Scientist: The target is the bacterial large ribosomal subunit protein bL21: MYAIIETGGKQYRVSPGDVVEVEKLPQEEGAPVTFDRVLLVADGEKVQVGNPFLPGVTVKGTLLGQIKGKKIIVFKYRAKTNYRRKKGHRQRLSRVRIESIEG

The starting nanobody, numbered sequentially, is: QVKLEESGGGLVQAGGSLRLSCAASGSVSSIIVNGWFRQAPGKEREFVADIYVRNGYTYYADSVKGRFTIYRDNYKNTVYLQMNSLKPEDTAVYYCNAILSRNYPQYWGQGTQVTVSS

A model of the two together, with the target as the first chain:
Amino acid sequence: MYAIIETGGKQYRVSPGDVVEVEKLPQEEGAPVTFDRVLLVADGEKVQVGNPFLPGVTVKGTLLGQIKGKKIIVFKYRAKTNYRRKKGHRQRLSRVRIESIEG
Amino acid sequence: QVKLEESGGGLVQAGGSLRLSCAASGSVSSIIVNGWFRQAPGKEREFVADIYVRNGYTYYADSVKGRFTIYRDNYKNTVYLQMNSLKPEDTAVYYCNAILSRNYPQYWGQGTQVTVSS
């Protein structure tokens, strides 16, 4: 059984017991997390697809920690000057233990 | 790395009680979460309970709230699951789980059978 959830503008495939990295959530370590934007739930061959979200379906988890992702380099390029500007950036992420798919 | 060893499973009549134990060894100071999951015949593994080492917070599946209690002896690095008012639906292999701090790797025990007869 798995669900597709949407959080922070991104989609994630999750199952009970998974540890996933998602866009930063506001909760403290050890706090419960509920994802209510569930696009799809698959249970064997049976698939429920939302329009866009399944009503009454949630994914429950717990926040394990706040982390920073890989450092990425963002180039700004101005065509007329052939100028390149290098800027470091780290995505802010949360690690979540997925506990259940409910609804 | 940690190694998890469950014990305390067995056969019990409905309405009875059991206490599961899970002793951790290895890098035990890095454990941040202990949990219990279970898998009944023909079903997927499901969440039962979690306990967070730092703050002691506990979380339970709705199906076990009020009947099961998770707790941890931090000095022995052992997590327990007290199971009261057992029902035939609680029959499953119970798995101990641990999550460690850096990179949040998961470790699983080999499981202990719990059988609740009517």
């Amino acid at each position: 059984m798995y669900a597709i959830i949407e959080t922070g503008g991104k989609q994630y495939r999750v199952s009970p017991g998974d540890v996933v990295e998602v866009e930063k959530l506001p909760q403290e370590e050890g706090a419960p997390v509920t994802f209510d934007r569930v696009l799809l739930v698959a249970d064997g061959e049976k698939v429920q697809v939302g329009n866009p979200f399944l009503p009454g379906v949630t994914v429950k988890g717990t926040l394990l920690g706040q982390i920073k992702g890989k450092k990425i380099i963002v180039f700004k390029y101005r065509a007329k000057t052939n100028y390149r500007r290098k800027k470091g950036h780290r995505q802010r992420l949360s690690r979540v233990r997925i506990e259940s798919i409910e609804g | 790395q940690v190694k998890l060893e469950e014990s305390g499973g067995g056969l019990v009549q409905a309405g009875g009680s059991l206490r599961l134990s899970c002793a951790a060894s290895g890098s035990v100071s890095s454990i941040i979460v202990n949990g219990w999951f279970r898998q009944a015949p023909g079903k997927e593994r499901e969440f039962v309970a979690d306990i967070y080492v730092r703050n002691g917070y506990t979380y339970y599946a709705d199906s076990v709230k009020g009947r099961f209690t998770i707790y941890r002896d931090n000095y022995k690095n052992t997590v327990y699951l007290q199971m009261n008012s057992l029902k035939p639906e609680d029959t499953a292999v119970y798995y101990c789980n641990a999550i460690l701090s850096r990179n949040y790797p998961q470790y699983w025990g080999q499981g202990t059978q719990v059988t609740v007869s009517s």

Colleague: Nothing here has been made or tested, so all structures and binding effects are predictions.

Scientist: In CDR3, the binder's N103 makes a backbone hydrogen bond to the target's R95. Would you expect N103→Y to help engagement?

Colleague: No, it should hinder it. The binder can no longer be placed reliably. Tyrosine could make the same backbone bond, so that contact doesn't explain the loss.

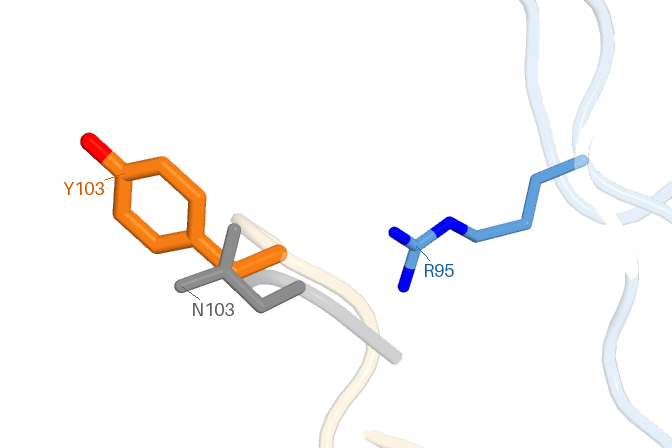
N103→Y near target R95, with the old side chain gray, the new one orange and target residues blue. The close-ups each come from a single predicted structure, whose polar contacts are dashed; only those that persist from model to model count as bonds in the text.

Scientist: CDR2's Y59 hydrogen-bonds to the backbone of target G30 and rests against P32 and T62. What's the effect of Y59→Q?

Colleague: Positive, as predicted. Glutamine touches target P32 and E99 and hydrogen-bonds to T62, while binder N55 gains a bond to target E29's backbone. The slimmer side chain may let the loop settle closer. This becomes the baseline.

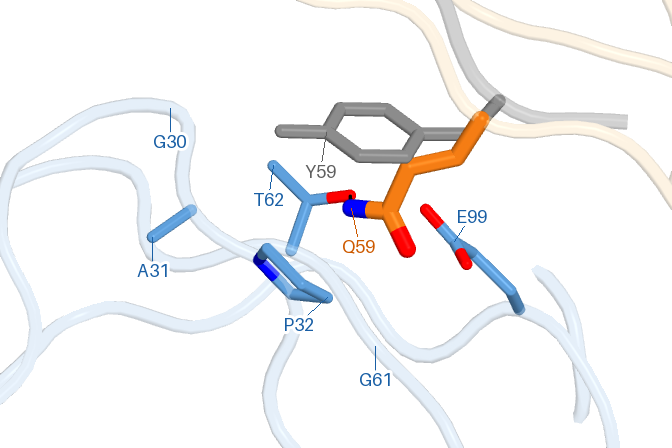
Y59→Q among target G30, P32, T62 and E99.

Scientist: CDR3's Y104 lies against target L64, I67 and R95. Say whether Y104→F raises binding.

Colleague: It doesn't; predicted binding falls sharply, with no dependable pose. Only the hydroxyl is removed, so it seems to matter, though the contacts don't show why.

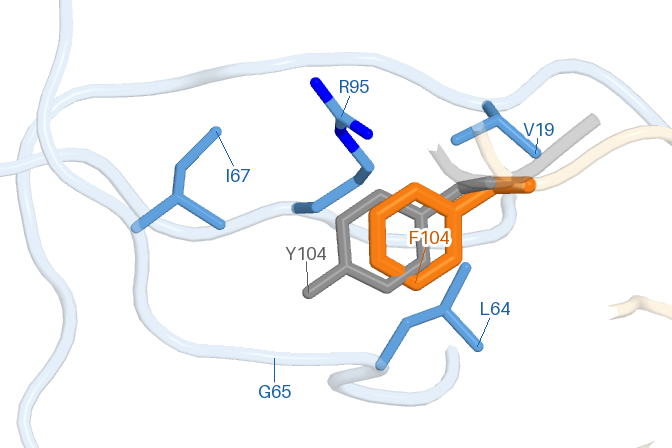
Y104→F beside target L64, I67 and R95.

Scientist: In CDR2, R54 forms a salt bridge with target E29, and N55 bonds to that residue's backbone. Is binding worse or better with R54→Y + N55→S?

Colleague: Much worse in the prediction, and the placement turns uncertain. Both links to E29 are at stake, so neither substitution can be blamed alone.

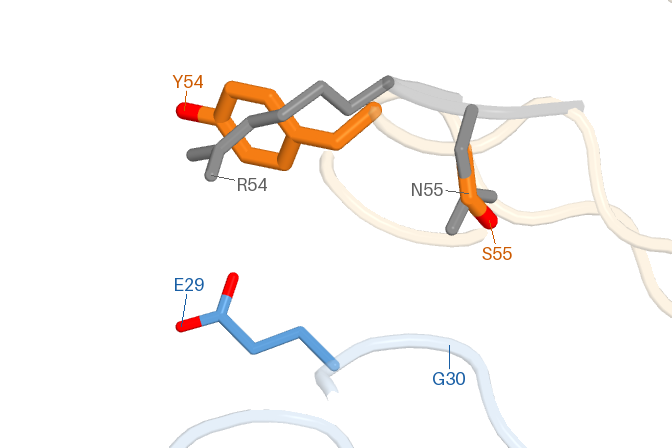
R54→Y + N55→S, overlaid on the earlier pose, near target E29 and G30.

Scientist: Would you expect R54→N alone, at that same salt bridge, to help?

Colleague: No, it should hinder engagement badly, leaving no convincing pose. Asparagine is shorter and neutral, like tyrosine in lacking a charge, which suggests that target E29 needs a positive partner.

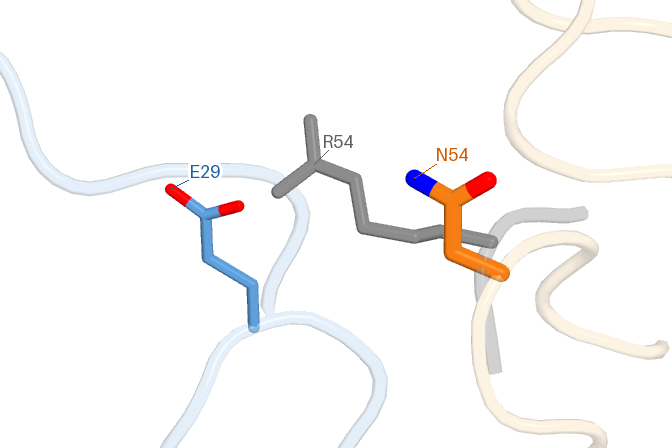
R54→N opposite target E29.

Scientist: CDR3's N97 hydrogen-bonds to the target's R97, and N103 has its backbone bond to target R95. What's the effect of N97→Q + N103→L?

Colleague: Strongly negative, by the prediction, with no clear binding position. Glutamine's extra carbon might misplace the amide, but leucine could equally be responsible.

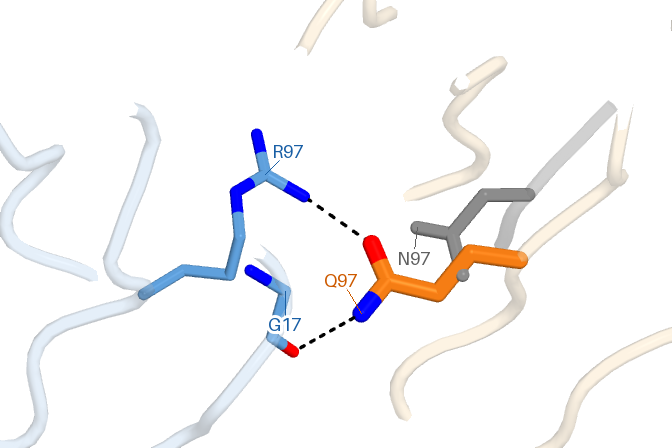
N97→Q, from this pair, near target G17 and R97.

Scientist: Binder I99, in CDR3, sits against target L64 and R97. Say whether I99→S raises binding.

Colleague: It doesn't; it lowers predicted binding greatly, and the pose becomes unreliable. Small, polar serine probably cannot cover the leucine and the arginine's hydrocarbon stem.

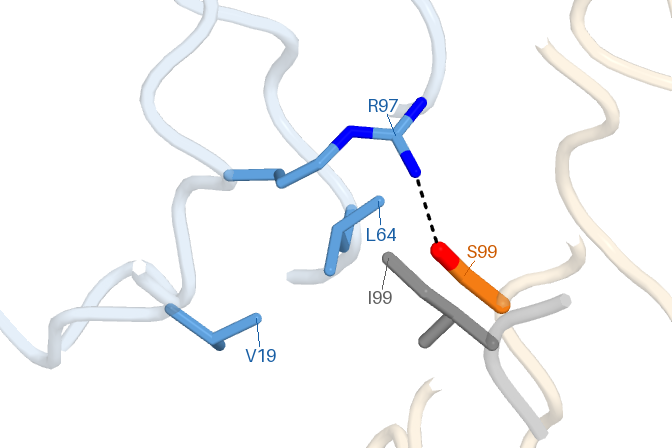
I99→S near target V19, L64 and R97.

Scientist: Binder N97 and I99 both touch target R97, and I99 also meets L64. Is binding worse or better with N97→Y + I99→D?

Colleague: Far worse, as modelled, with no trustworthy arrangement. A ring may crowd the arginine, and a charge would suit L64 poorly, but the effects can't be separated.

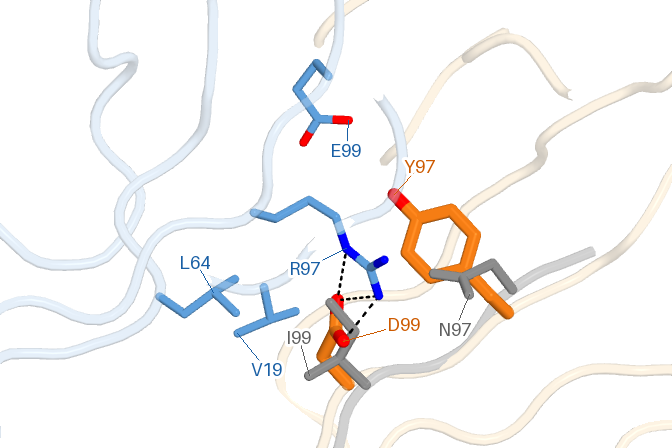
N97→Y + I99→D near target V19, L64, R97 and E99.

Scientist: Would you expect N97→W alone, replacing that hydrogen bond partner of target R97, to help?

Colleague: No, it should hinder engagement severely. No pose stands out. Every larger residue here so far has accompanied a loss, which suggests limited room.

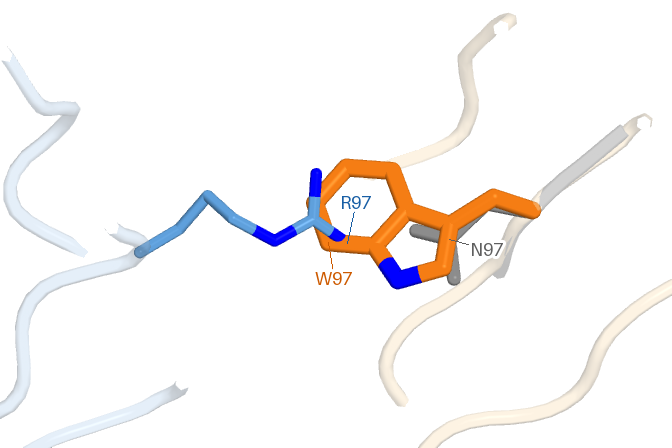
N97→W, overlaid on the earlier pose, beside target R97.

Scientist: CDR2's D50 lies near the like-charged target E99. CDR3's Q106 hydrogen-bonds to target R97 and G17's backbone, and touches V19. What's the effect of D50→S + Q106→K?

Colleague: Negative in the prediction, and the pose is doubtful. Serine might relieve repulsion, but removing an acid while adding lysine could make the surroundings of target R97 too positive.

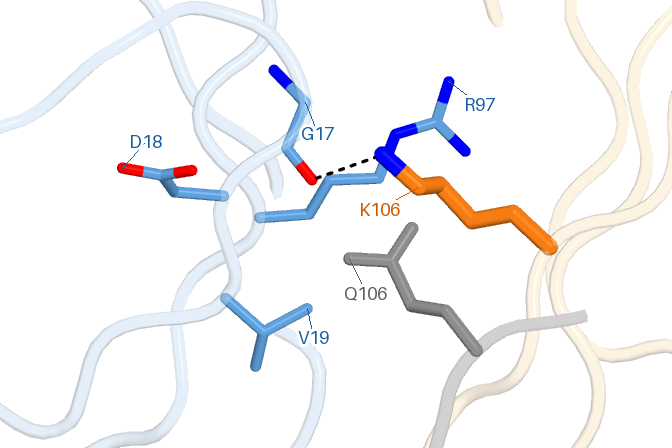
Q106→K, from this pair, near target G17, V19 and R97.

Scientist: CDR2's Y52 hydrogen-bonds to target E29 and lies over it and G30. Say whether Y52→K raises binding.

Colleague: It doesn't; predicted binding drops steeply, and the binder finds no definite seat. Despite the nearby acid, a flexible positive chain seems a poor replacement for a broad ring.

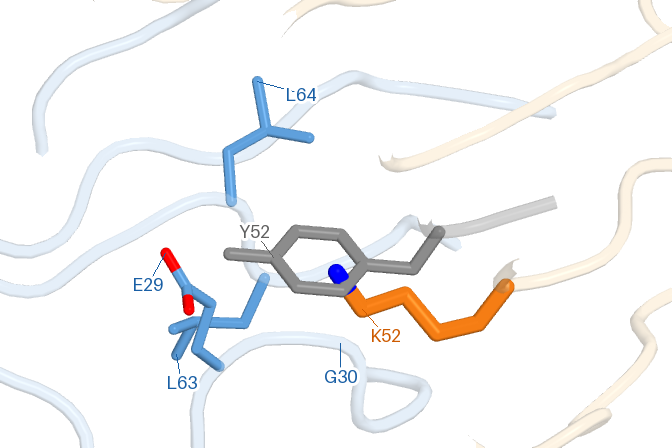
Y52→K near target E29 and G30.

Scientist: CDR2's Y57 rests on target G30 and A31, and binder N97 hydrogen-bonds to target R97. Is binding worse or better with Y57→R + N97→D?

Colleague: Better, by the prediction. R57 touches target P32 and D97 forms a salt bridge with target R97, though binder N55 loses its backbone bond. Aspartate adds a complementary charge at asparagine's size, which plausibly helps, but neither substitution is isolated. Both join the baseline.

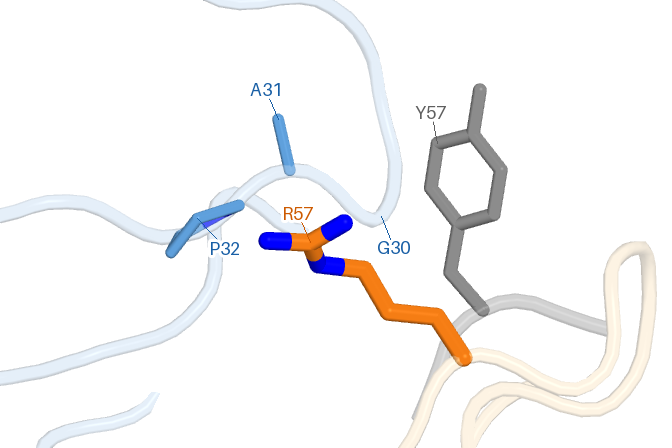
Y57→R, from this pair, near target G30, A31 and P32.

Scientist: CDR1's I32 grazes target L64, while binder Y104 covers target L64, G65, I67 and R95. Would you expect I32→W + Y104→L to help?

Colleague: No, it should hinder engagement greatly, with no credible pose. Losing tyrosine may be enough, given the phenylalanine result, so tryptophan's part is unclear.

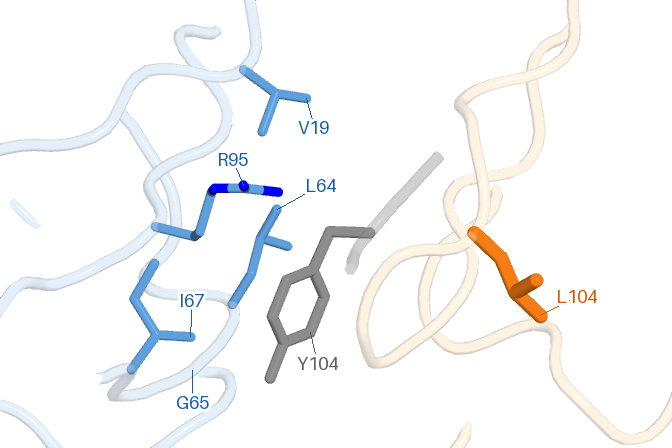
Y104→L, from this pair, overlaid on the earlier pose near target L64, G65, I67 and R95.

Scientist: CDR1's V33 only brushes target L64 and R97, and binder Q59 now only skims target P32 and E99. What's the effect of V33→L + Q59→Y?

Colleague: Strongly positive, as computed. L33 packs against target T62 and R97. Y59 takes a different position from its original one, lying against target K60 and E99 and hydrogen-bonding to S100 and E102. Both larger side chains seem to fill loose spots, and both enter the baseline.

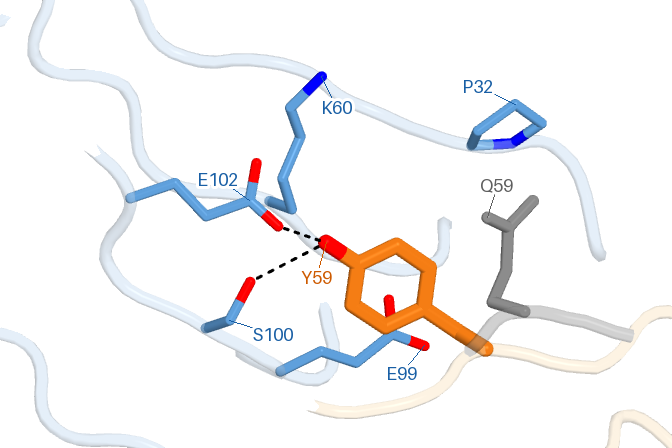
Q59→Y, from this pair, among target K60, E99, S100 and E102.

Scientist: Binder Y52 covers target E29 and G30. Binder R57 now touches target P32, hydrogen-bonds to T62 and forms a salt bridge with E99. Say whether Y52→H + R57→I raises binding.

Colleague: It doesn't; it lowers predicted binding. H52 keeps only target G30, I57 hardly reaches it, and binder R54 loses its salt bridge. Giving up both charge pairs is a likely cause.

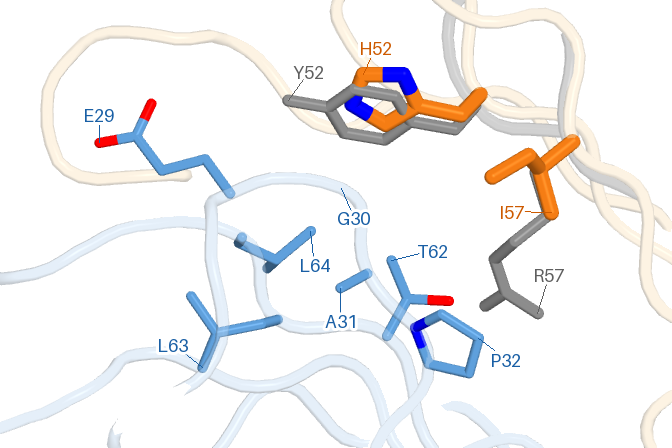
Y52→H + R57→I near target E29, G30, P32 and T62.

Scientist: Binder L33 presses against target T62 and R97. Is binding worse or better with L33→A?

Colleague: Much worse, as predicted. Alanine makes no lasting contact, and binder Y59 slips off target K60. Leucine's reach apparently matters, perhaps also by steadying the interface nearby.

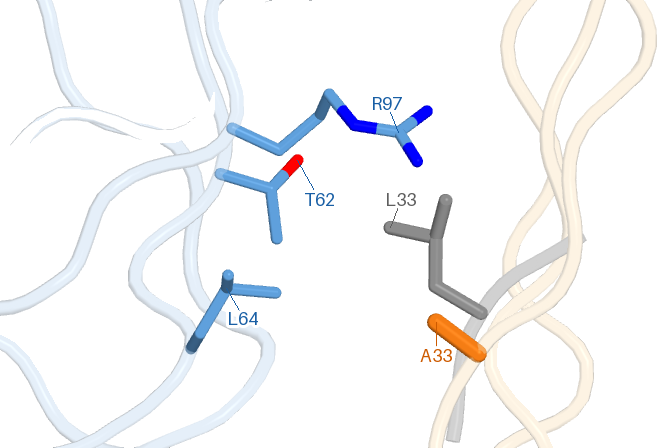
L33→A near target T62, L64 and R97.

Scientist: Binder Y59 contacts target K60, E99, S100 and E102, and binder D97 pairs with target R97. Would you expect Y59→Q + D97→N to help?

Colleague: No, predicted engagement seems unaffected, so the baseline stays. Q59 retains only target E99, and N97 returns to a hydrogen bond. The binder's L33, I99 and Y104 each shed a contact, but Q106 regains target V19 and R97, which may compensate. Neither Y59 nor D97 looks indispensable.

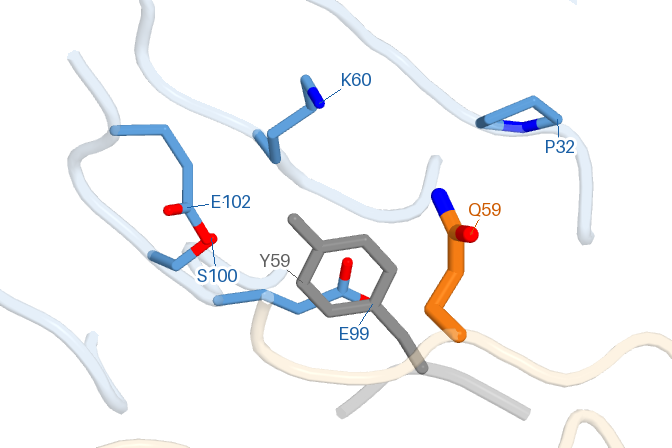
Y59→Q, from this pair, near target K60, E99, S100 and E102.

Scientist: Binder Y52 still lies on target E29 and G30, and R57 on target P32, T62 and E99. What's the effect of Y52→T + R57→F?

Colleague: Strongly negative in the prediction. T52 just grazes target G30 and T62, F57 scarcely meets G30, and binder L33 loses T62. Framework E44 gains packing against target M1, apparently too little to offset losing both the ring at 52 and the charge at 57.

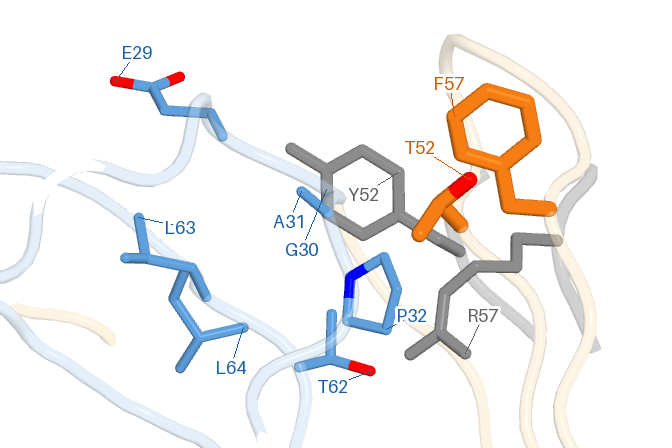
Y52→T + R57→F near target E29, G30, P32 and T62.

Scientist: Which design is best overall?

Colleague: The one carrying V33→L + Y57→R + N97→D, with position 59 back at tyrosine. It has a confidently modelled interface and is predicted to bind far better than the start: QVKLEESGGGLVQAGGSLRLSCAASGSVSSIILNGWFRQAPGKEREFVADIYVRNGRTYYADSVKGRFTIYRDNYKNTVYLQMNSLKPEDTAVYYCDAILSRNYPQYWGQGTQVTVSS

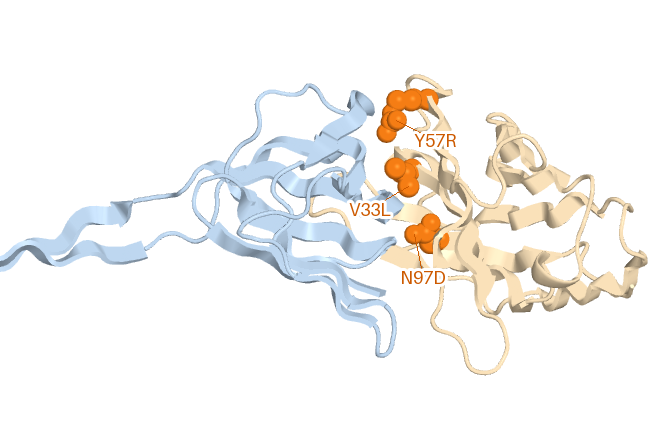
The final complex, with the target pale blue, the binder pale orange and side chains differing from the start as orange spheres.

Scientist: So what does this target want from a binder?

Colleague: The predictions favor surrounding target R97 with leucine at binder position 33, isoleucine at 99 and a short aspartate or asparagine at 97, supported by D50 and framework F37. Binder I99 and Y104 cover target L64, and 104 appears to need tyrosine specifically.

In CDR2, they favor arginine at 54 for target E29, tyrosine at 52 over E29 and G30, and arginine at 57 for target E99, although 57 only ever changes alongside another position. Position 59 accepts tyrosine or glutamine, depending on context.

They argue against bulk at binder position 97, small side chains at 33 or 99, a neutral residue at 54, and replacing Y52, N103 or Y104.